# Mutating a minibinder against peptidyl-tRNA hydrolase

The target was peptidyl-tRNA hydrolase.

Target sequence: MKQVIAARTDLGMGRGKLAAQVAHAAMNAAENADPDAVRAWKDAGQPKIVVKVGSESELLEVSENARRRGLPTSIVRDAGRTQLDPGTATTCGIGPAQDNEVDAVTGDLSLY

Starting binder sequence: SFEKVKAALDRLEENASLDDVQRFLDGLGRQFDDDDDFDLEVALKIADAAAKAVGEENPGEALKEALREAWNE

This is the structural model for those sequences.
């Protein structure tokens, strides 16, 4: 069981904004997951990594791939109170799910 | 580093709901957005703590406990 958060590198997010967006993505994806999968993931120490995507299109493709495979996923969109336009997609949470299932979506992405 | 998060965390009520946790996270993002002490390691610790709160009877208490443990190293 692991979770992967894809985060856009092209937005110039400040460090606090990045932290909040990653946390939202992790939380929202876990809320969408099967409760038994969440428990197993917590028992395994909550393995989580952050990976890079370079564009909105790449972020959306990751989310669509996860959805197509039936993996829990959530796109986080910024409310627009900072340097980003309202509704800007910033991060995508994938999982928690089986490692090989998550890797099928995110395994080629670079670590953040 | 985490001391700024810890100070903000003391203001979160122990009986905070999951929705309150989400609002707290938004507040952190706004408060510390250009802060050089925030980095990916801090982001991962916050994300881990937030995820631990999911499915708990008392999400605010779960978040606070998880963050305190994470920063004790």
């Amino acid at each position: 069981m692991k979770q992967v958060i894809a985060a856009r590198t092209d937005l110039g997010m400040g460090r606090g904004k990045l932290a909040a967006q990653v946390a939202h993505a992790a939380m929202n994806a876990a809320e969408n997951a099967d409760p038994d999968a969440v428990r197993a993931w917590k028992d395994a120490g909550q393995p989580k990594i952050v990976v890079k995507v370079g564009s909105e299109s790449e972020l959306l493709e990751v989310s669509e791939n996860a959805r197509r495979r039936g993996l829990p996923t959530s796109i986080v969109r910024d409310a627009g109170r900072t340097q980003l336009d309202p509704g800007t997609a910033t991060t995508c949470g994938i999982g928690p799910a089986q490692d090989n299932e998550v890797d099928a979506v995110t395994g080629d992405l670079s670590l953040y | 580093s985490f001391e700024k998060v810890k100070a903000a965390l003391d203001r979160l009520e122990e009986n905070a709901s999951l929705d309150d946790v989400q609002r707290f996270l938004d507040g952190l993002g706004r408060q510390f957005d250009d802060d050089d002490d925030f980095d990916l390691e801090v982001a991962l610790k916050i994300a881990d703590a937030a995820a631990k709160a999911v499915g708990e009877e008392n999400p605010g208490e779960a978040l606070k406990e998880a963050l305190r443990e994470a920063w004790n190293e």

All structures and changes in binding described here came from computation, and none was measured.

## Helix 2, helix 3 and the loop between them

At first pass, the binder mutant D33T+A47V+K52L was predicted to bind about as well as its parent, the starting design. In the loop, D33 had rested against target G14 and hydrogen-bonded to the backbone of target K17, whereas T33 made backbone-to-backbone hydrogen bonds with target R15 and G16. In helix 3, V47 reached target A26 and M27 but left target V22, and L52 lost the backbone hydrogen bond to target K42. Gains and losses may have cancelled, and the parent was kept.

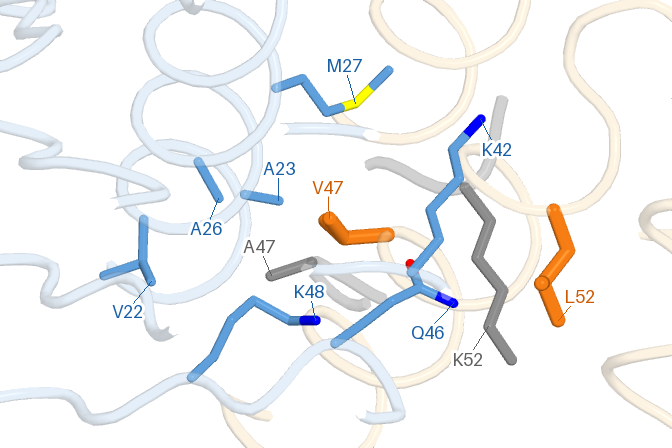
A47V and K52L near target V22, A23, A26, M27, K42, Q46 and K48, with old side chains in gray, new ones in orange and target residues in blue. The close-ups each come from a single predicted structure, whose polar contacts are dashed; the text goes by what most predictions agree on, which may be fewer bonds.

For the binder carrying R30E, predicted association with the target was on par with the parent. R30, in helix 2, had placed a positive charge near target R81, and glutamate turned that pairing into a salt bridge. Exposed charges are screened by water, which may explain why the reversal earned nothing. It was not carried forward.

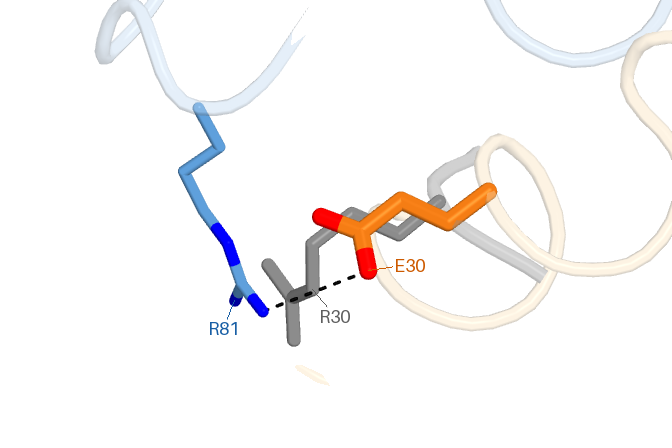
R30E beside target R81.

Given F38D, the mutant was expected to fall short of the parent in binding. The loop phenylalanine had lain against target R15, G16 and A19, while aspartate found no lasting partner. Even with an arginine nearby, this patch appeared to prefer a broad nonpolar ring to a small negative side chain.

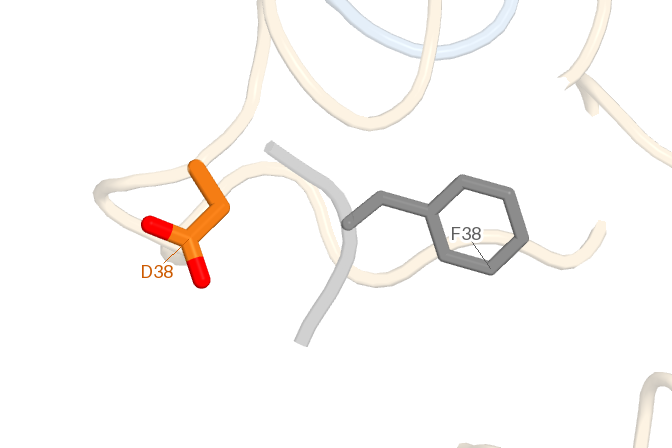
F38D, with the old binder laid onto the new pose.

It seemed from the prediction that G29H, placed in the parent, was unfavorable to binding. G29, in helix 2, had only grazed target G16, K17 and A20. Histidine pressed against target K17 and T82, and binder D33 lost its hydrogen bond to the target K17 backbone. The added bulk may have disturbed the neighboring loop, so extra contact did not mean a better fit.

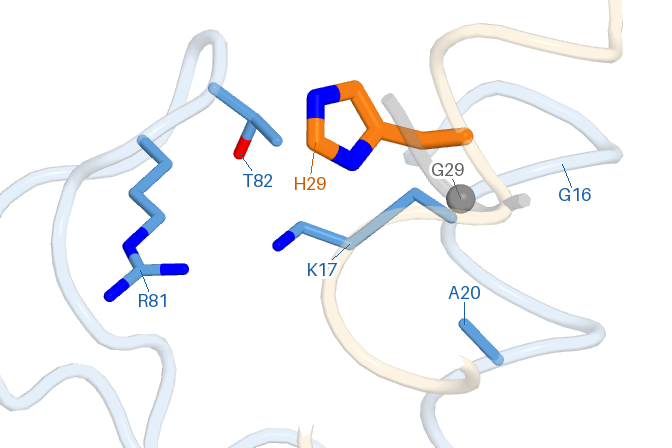
G29H with target G16, K17, A20, R81 and T82.

A quick computed look at L40A+V42T+V54S suggested weaker binding. Shortening L40 in helix 3 removed its packing against target V50 and Y112, while binder position 42 made no stable contact before or after. In the loop beyond helix 3, S54 exchanged valine's packing on target A30 and E31 for hydrogen bonds to target E31 and the target M27 backbone. Lost nonpolar surface was a plausible cause, though no single mutation could be blamed.

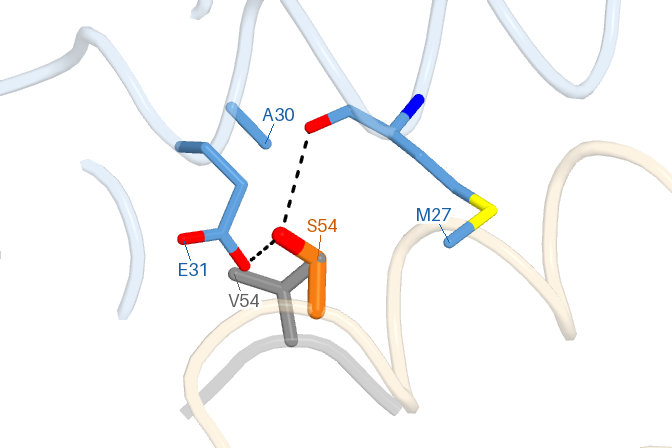
V54S with target M27, A30 and E31.

With F32Y, modelled association matched that of the parent, which was retained. At the end of helix 2, either residue bonded through its backbone to the backbone of target G16. Binder D33 gained backbone hydrogen bonds with target R15 and G16, and binder F38 slipped off target A19. The added hydroxyl apparently had little to offer.

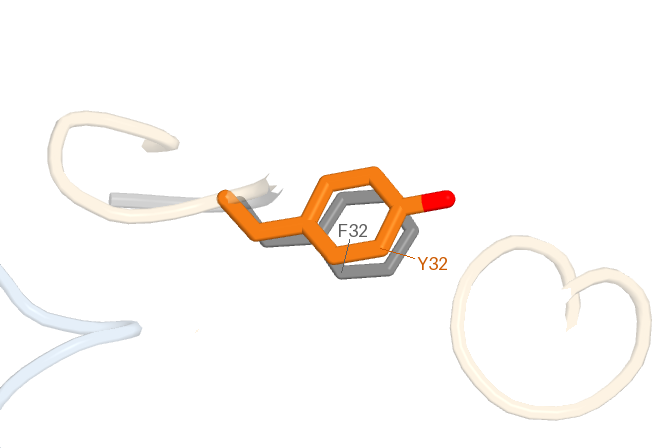
F32Y in the binder, with no target residue close enough to be drawn.

The mutant R30E+A43D+A47Y was expected to fall far short of the parent in binding. It could not be placed reliably on the target, so its contacts were unknown. In the parent's helix 3, A43 had sat against target A19, and A47 against target V22, A23 and K48. Since R30E alone had been neutral, the likely trouble was a buried charge at 43, an oversized ring at 47, or both.

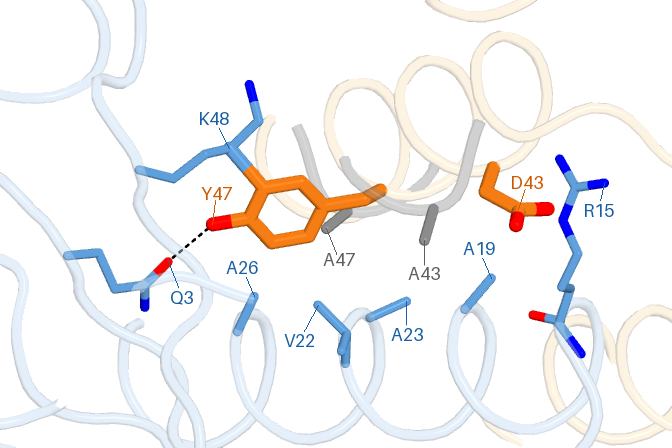
A47Y and A43D with target Q3, R15, A19, V22, A23, A26 and K48.

## Opposite target residues 14 to 31

Placed in the parent, which was still the starting design, Q22H was predicted to be favorable to binding. In helix 2, glutamine had packed against target H24 and M27 and hydrogen-bonded to target N28 and E31. Histidine kept the packing and bonded to target H24 instead. A rigid ring that can both pack and hydrogen-bond may have suited this partly polar site better than a flexible amide. This mutant became the parent.

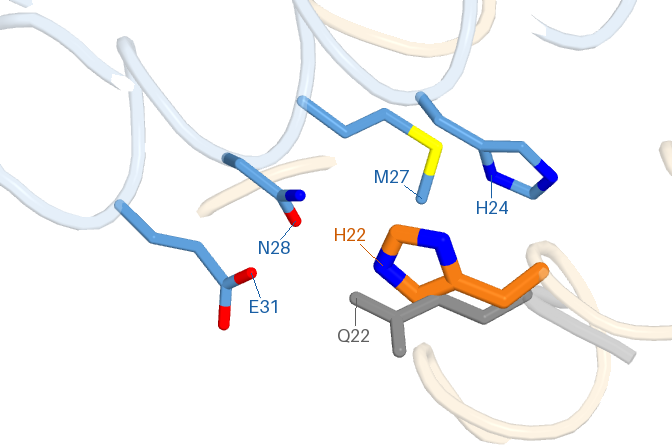
Q22H with target H24, M27, N28 and E31.

A quick pass on D36E predicted no real change in binding. This loop position hydrogen-bonded to target R15 through its own backbone, and did so with either acid. Side-chain length seemed to matter little to such a bond, and D36 stayed.

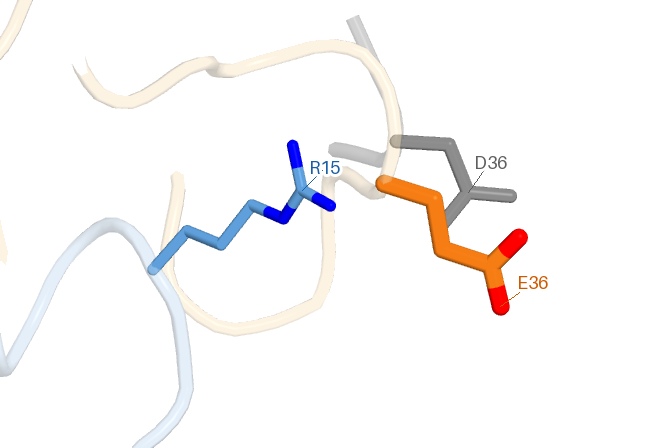
D36E beside target R15.

For the binder carrying D33A, computed association was favored over the parent. Alanine gave up aspartate's contacts with target G14 and K17, and its backbone bonded to the backbones of target R15 and G16. Binder F32 also picked up a backbone bond with target G16. Similar bonds at position 33 had appeared in the neutral D33T+A47V+K52L and F32Y mutants, so they were probably not the whole explanation. Removing a charge that was costly to shield from water may also have helped. D33A joined Q22H in the parent.

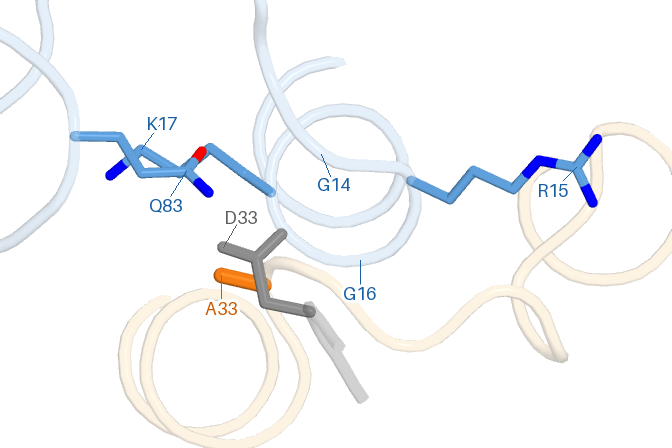
D33A with target G14, R15, G16, K17 and Q83.

## The face of helix 3 and the tip of helix 2

Given I46L, the mutant was expected to equal the parent in binding. Isoleucine, in helix 3, had merely brushed target A23, and leucine settled against target A19, while binder K52 lost its packing on target Q46. The two similar nonpolar side chains looked interchangeable, and I46 was kept.

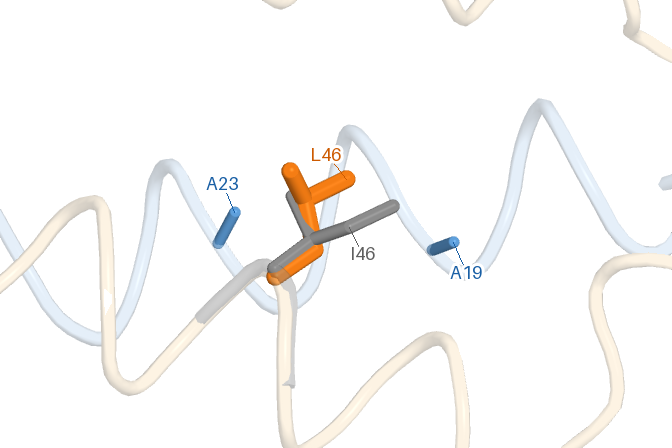
I46L with target A19 and A23.

In the model, A50I seemed strongly unfavorable to binding. Both residues touched target M27 from helix 3, but with isoleucine, binder K52 lost its backbone bond to target K42 and binder V54 came away from target M27. The larger side chain may have wedged this end of the helix off the target.

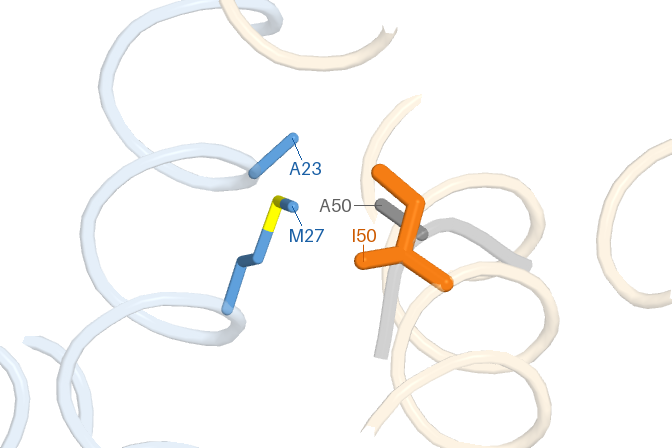
A50I with target A23 and M27.

The short verdict on F32L was a large predicted loss of binding. Leucine touched target G16 but lacked phenylalanine's backbone bond to it, and neighboring binder A33 lost its backbone bonds with target R15 and G16. Because tyrosine had been tolerated earlier, an aromatic ring here probably helped hold the tip of helix 2 in shape for backbone pairing.

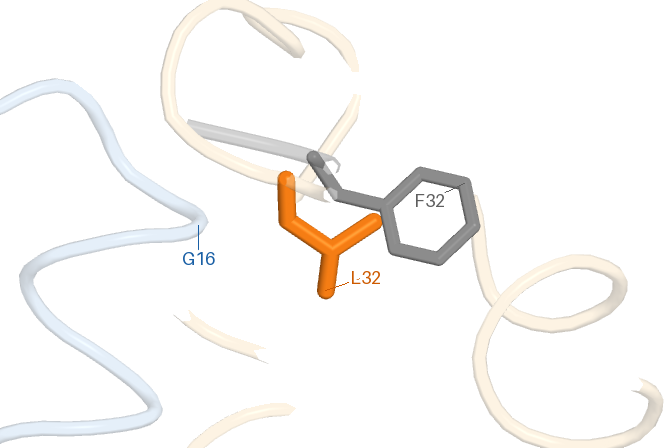
F32L beside target G16.

For A33Q+D36S+I46L, predicted association was level with the parent. In the loop, Q33 kept the backbone bonds to target R15 and G16, and S36 kept the one to target R15. L46 again met target A19. This fitted a loop that engaged largely through its main chain at these positions. None of the mutations was adopted.

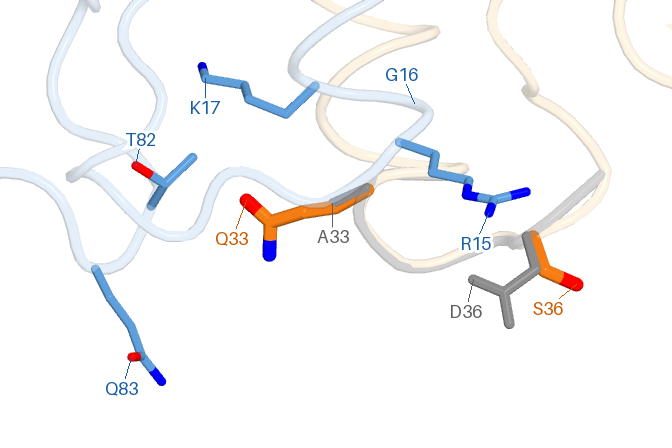
A33Q and D36S with target R15, G16, K17, T82 and Q83.

With A50L, the binder was expected to bind far more weakly than the parent. Leucine reached target A23 as well as M27, but binder A47 lost its own contact with target A23, and binder F38 left target R15. Both larger side chains tried at position 50 had now fared badly, suggesting room for only a small one.

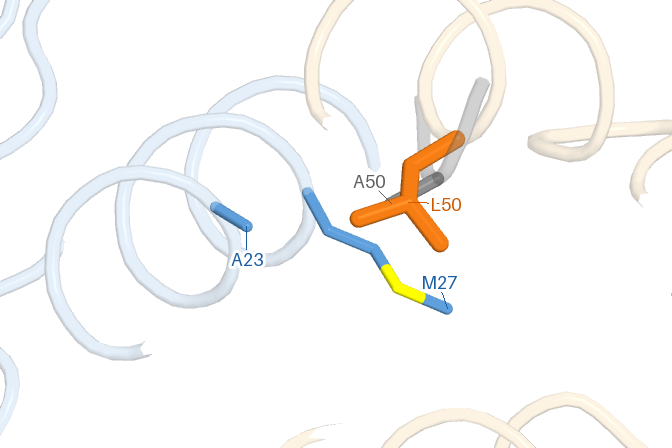
A50L with target A23 and M27.

## The loop and the patch around target K48

Introduced into the parent, A33L+F38Y+D48A was computed to be highly unfavorable to binding. L33 lay against target K17 and Q83 in place of alanine's backbone bonds, while Y38 kept the ring's contacts with target R15 and G16 and added target A19. In helix 3, A48 lost the salt bridge to target K48 and the backbone bond to target Q46. The losses at either 33 or 48 could have mattered, and this mutant did not separate them from the effect of F38Y.

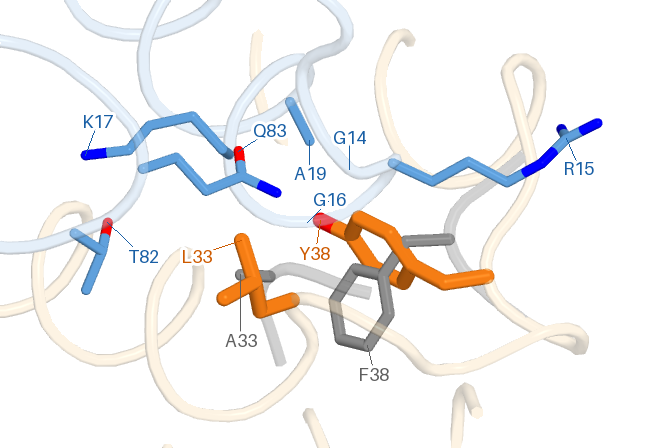
A33L and F38Y with target G14, R15, G16, K17, A19, T82 and Q83.

A first look at D48T+K52E+E61R predicted stronger binding. T48 gave up the salt bridge to target K48, but kept the backbone bond to target Q46 and packed against that residue. E52 retained the backbone bond to target K42 and now lay against it, and it hydrogen-bonded to target Q46, which lysine had only packed against. Position 61, in helix 4, had no persistent target contact in either form. An acid may have suited the surroundings of target K42 better than another lysine, but the credit belonged to the set, which passed whole into the parent.

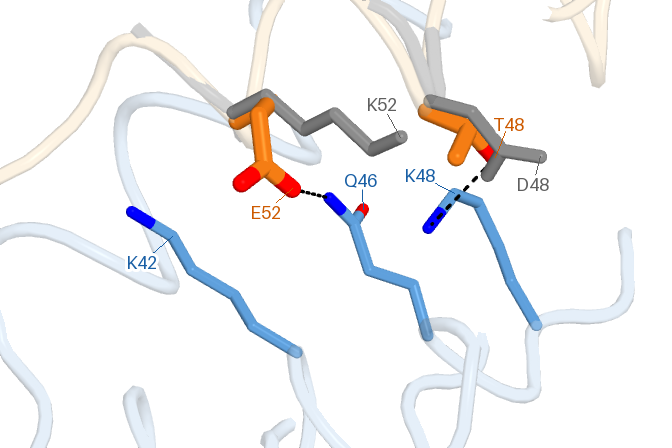
D48T and K52E with target K42, Q46 and K48.

For the binder carrying L44K, modelled association was comparable to that of the new parent. Leucine, in helix 3, had touched target K48 and V50, and lysine held only V50. Its long hydrocarbon stem may have stood in for leucine well enough. The mutation was left out.

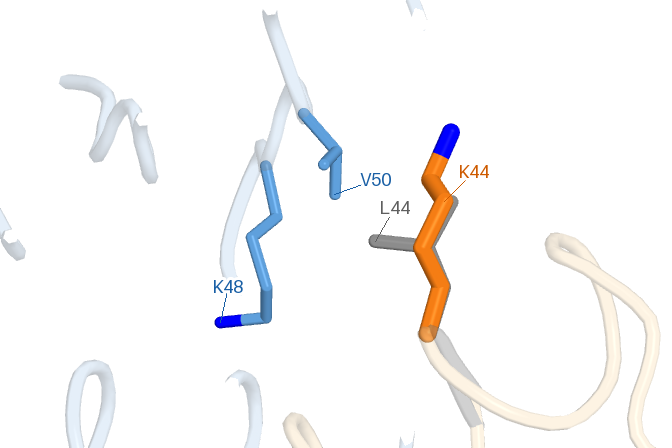
L44K with target K48 and V50.

## The whole interface

The best design carried Q22H+D33A+D48T+K52E+E61R. It was predicted to bind far better than the starting design, and its interface was modelled with confidence.

Final binder sequence: SFEKVKAALDRLEENASLDDVHRFLDGLGRQFADDDDFDLEVALKIATAAAEAVGEENPGRALKEALREAWNE

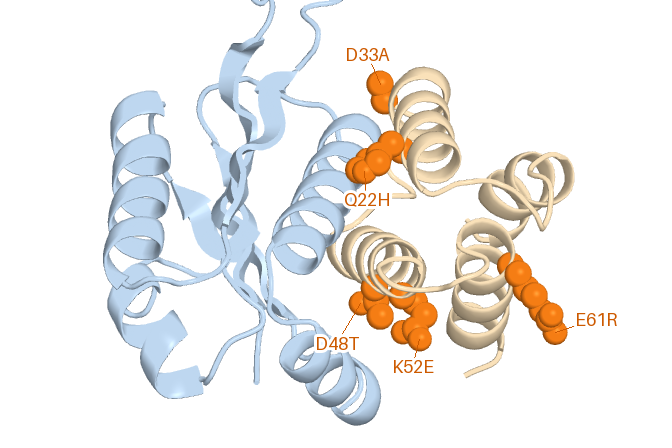
The final complex, with the target in pale blue, the binder in pale orange and the side chains that differ from the start as orange spheres.

The predictions favored a largely nonpolar face against the target helix bearing A19, A23 and M27. Binder L18, V21, L25 and V54 supplied the larger side chains, and A43, A47, A50 and A51 the small ones. Histidine was preferred to glutamine at binder position 22, where it joined D26 in hydrogen-bonding to target H24. Nearby, binder L40 and L44 covered target V50, although position 44 also accepted lysine.

Against target R15 and G16, the predictions favored backbone hydrogen bonds from binder positions 32, 33 and 36, with aromatic rings at 32 and 38 and alanine over aspartate at 33. Beside target K42 and Q46, they favored threonine at 48 and glutamate at 52, tested only together and with R61.

They disfavored extra bulk at binder positions 29 and 50, leucine at 32 and aspartate at 38. Evidence from combined mutations also argued against pairing an acid at 43 with a large ring at 47, trimming the nonpolar side chains at 40 and 54, or combining L33 and Y38 with A48.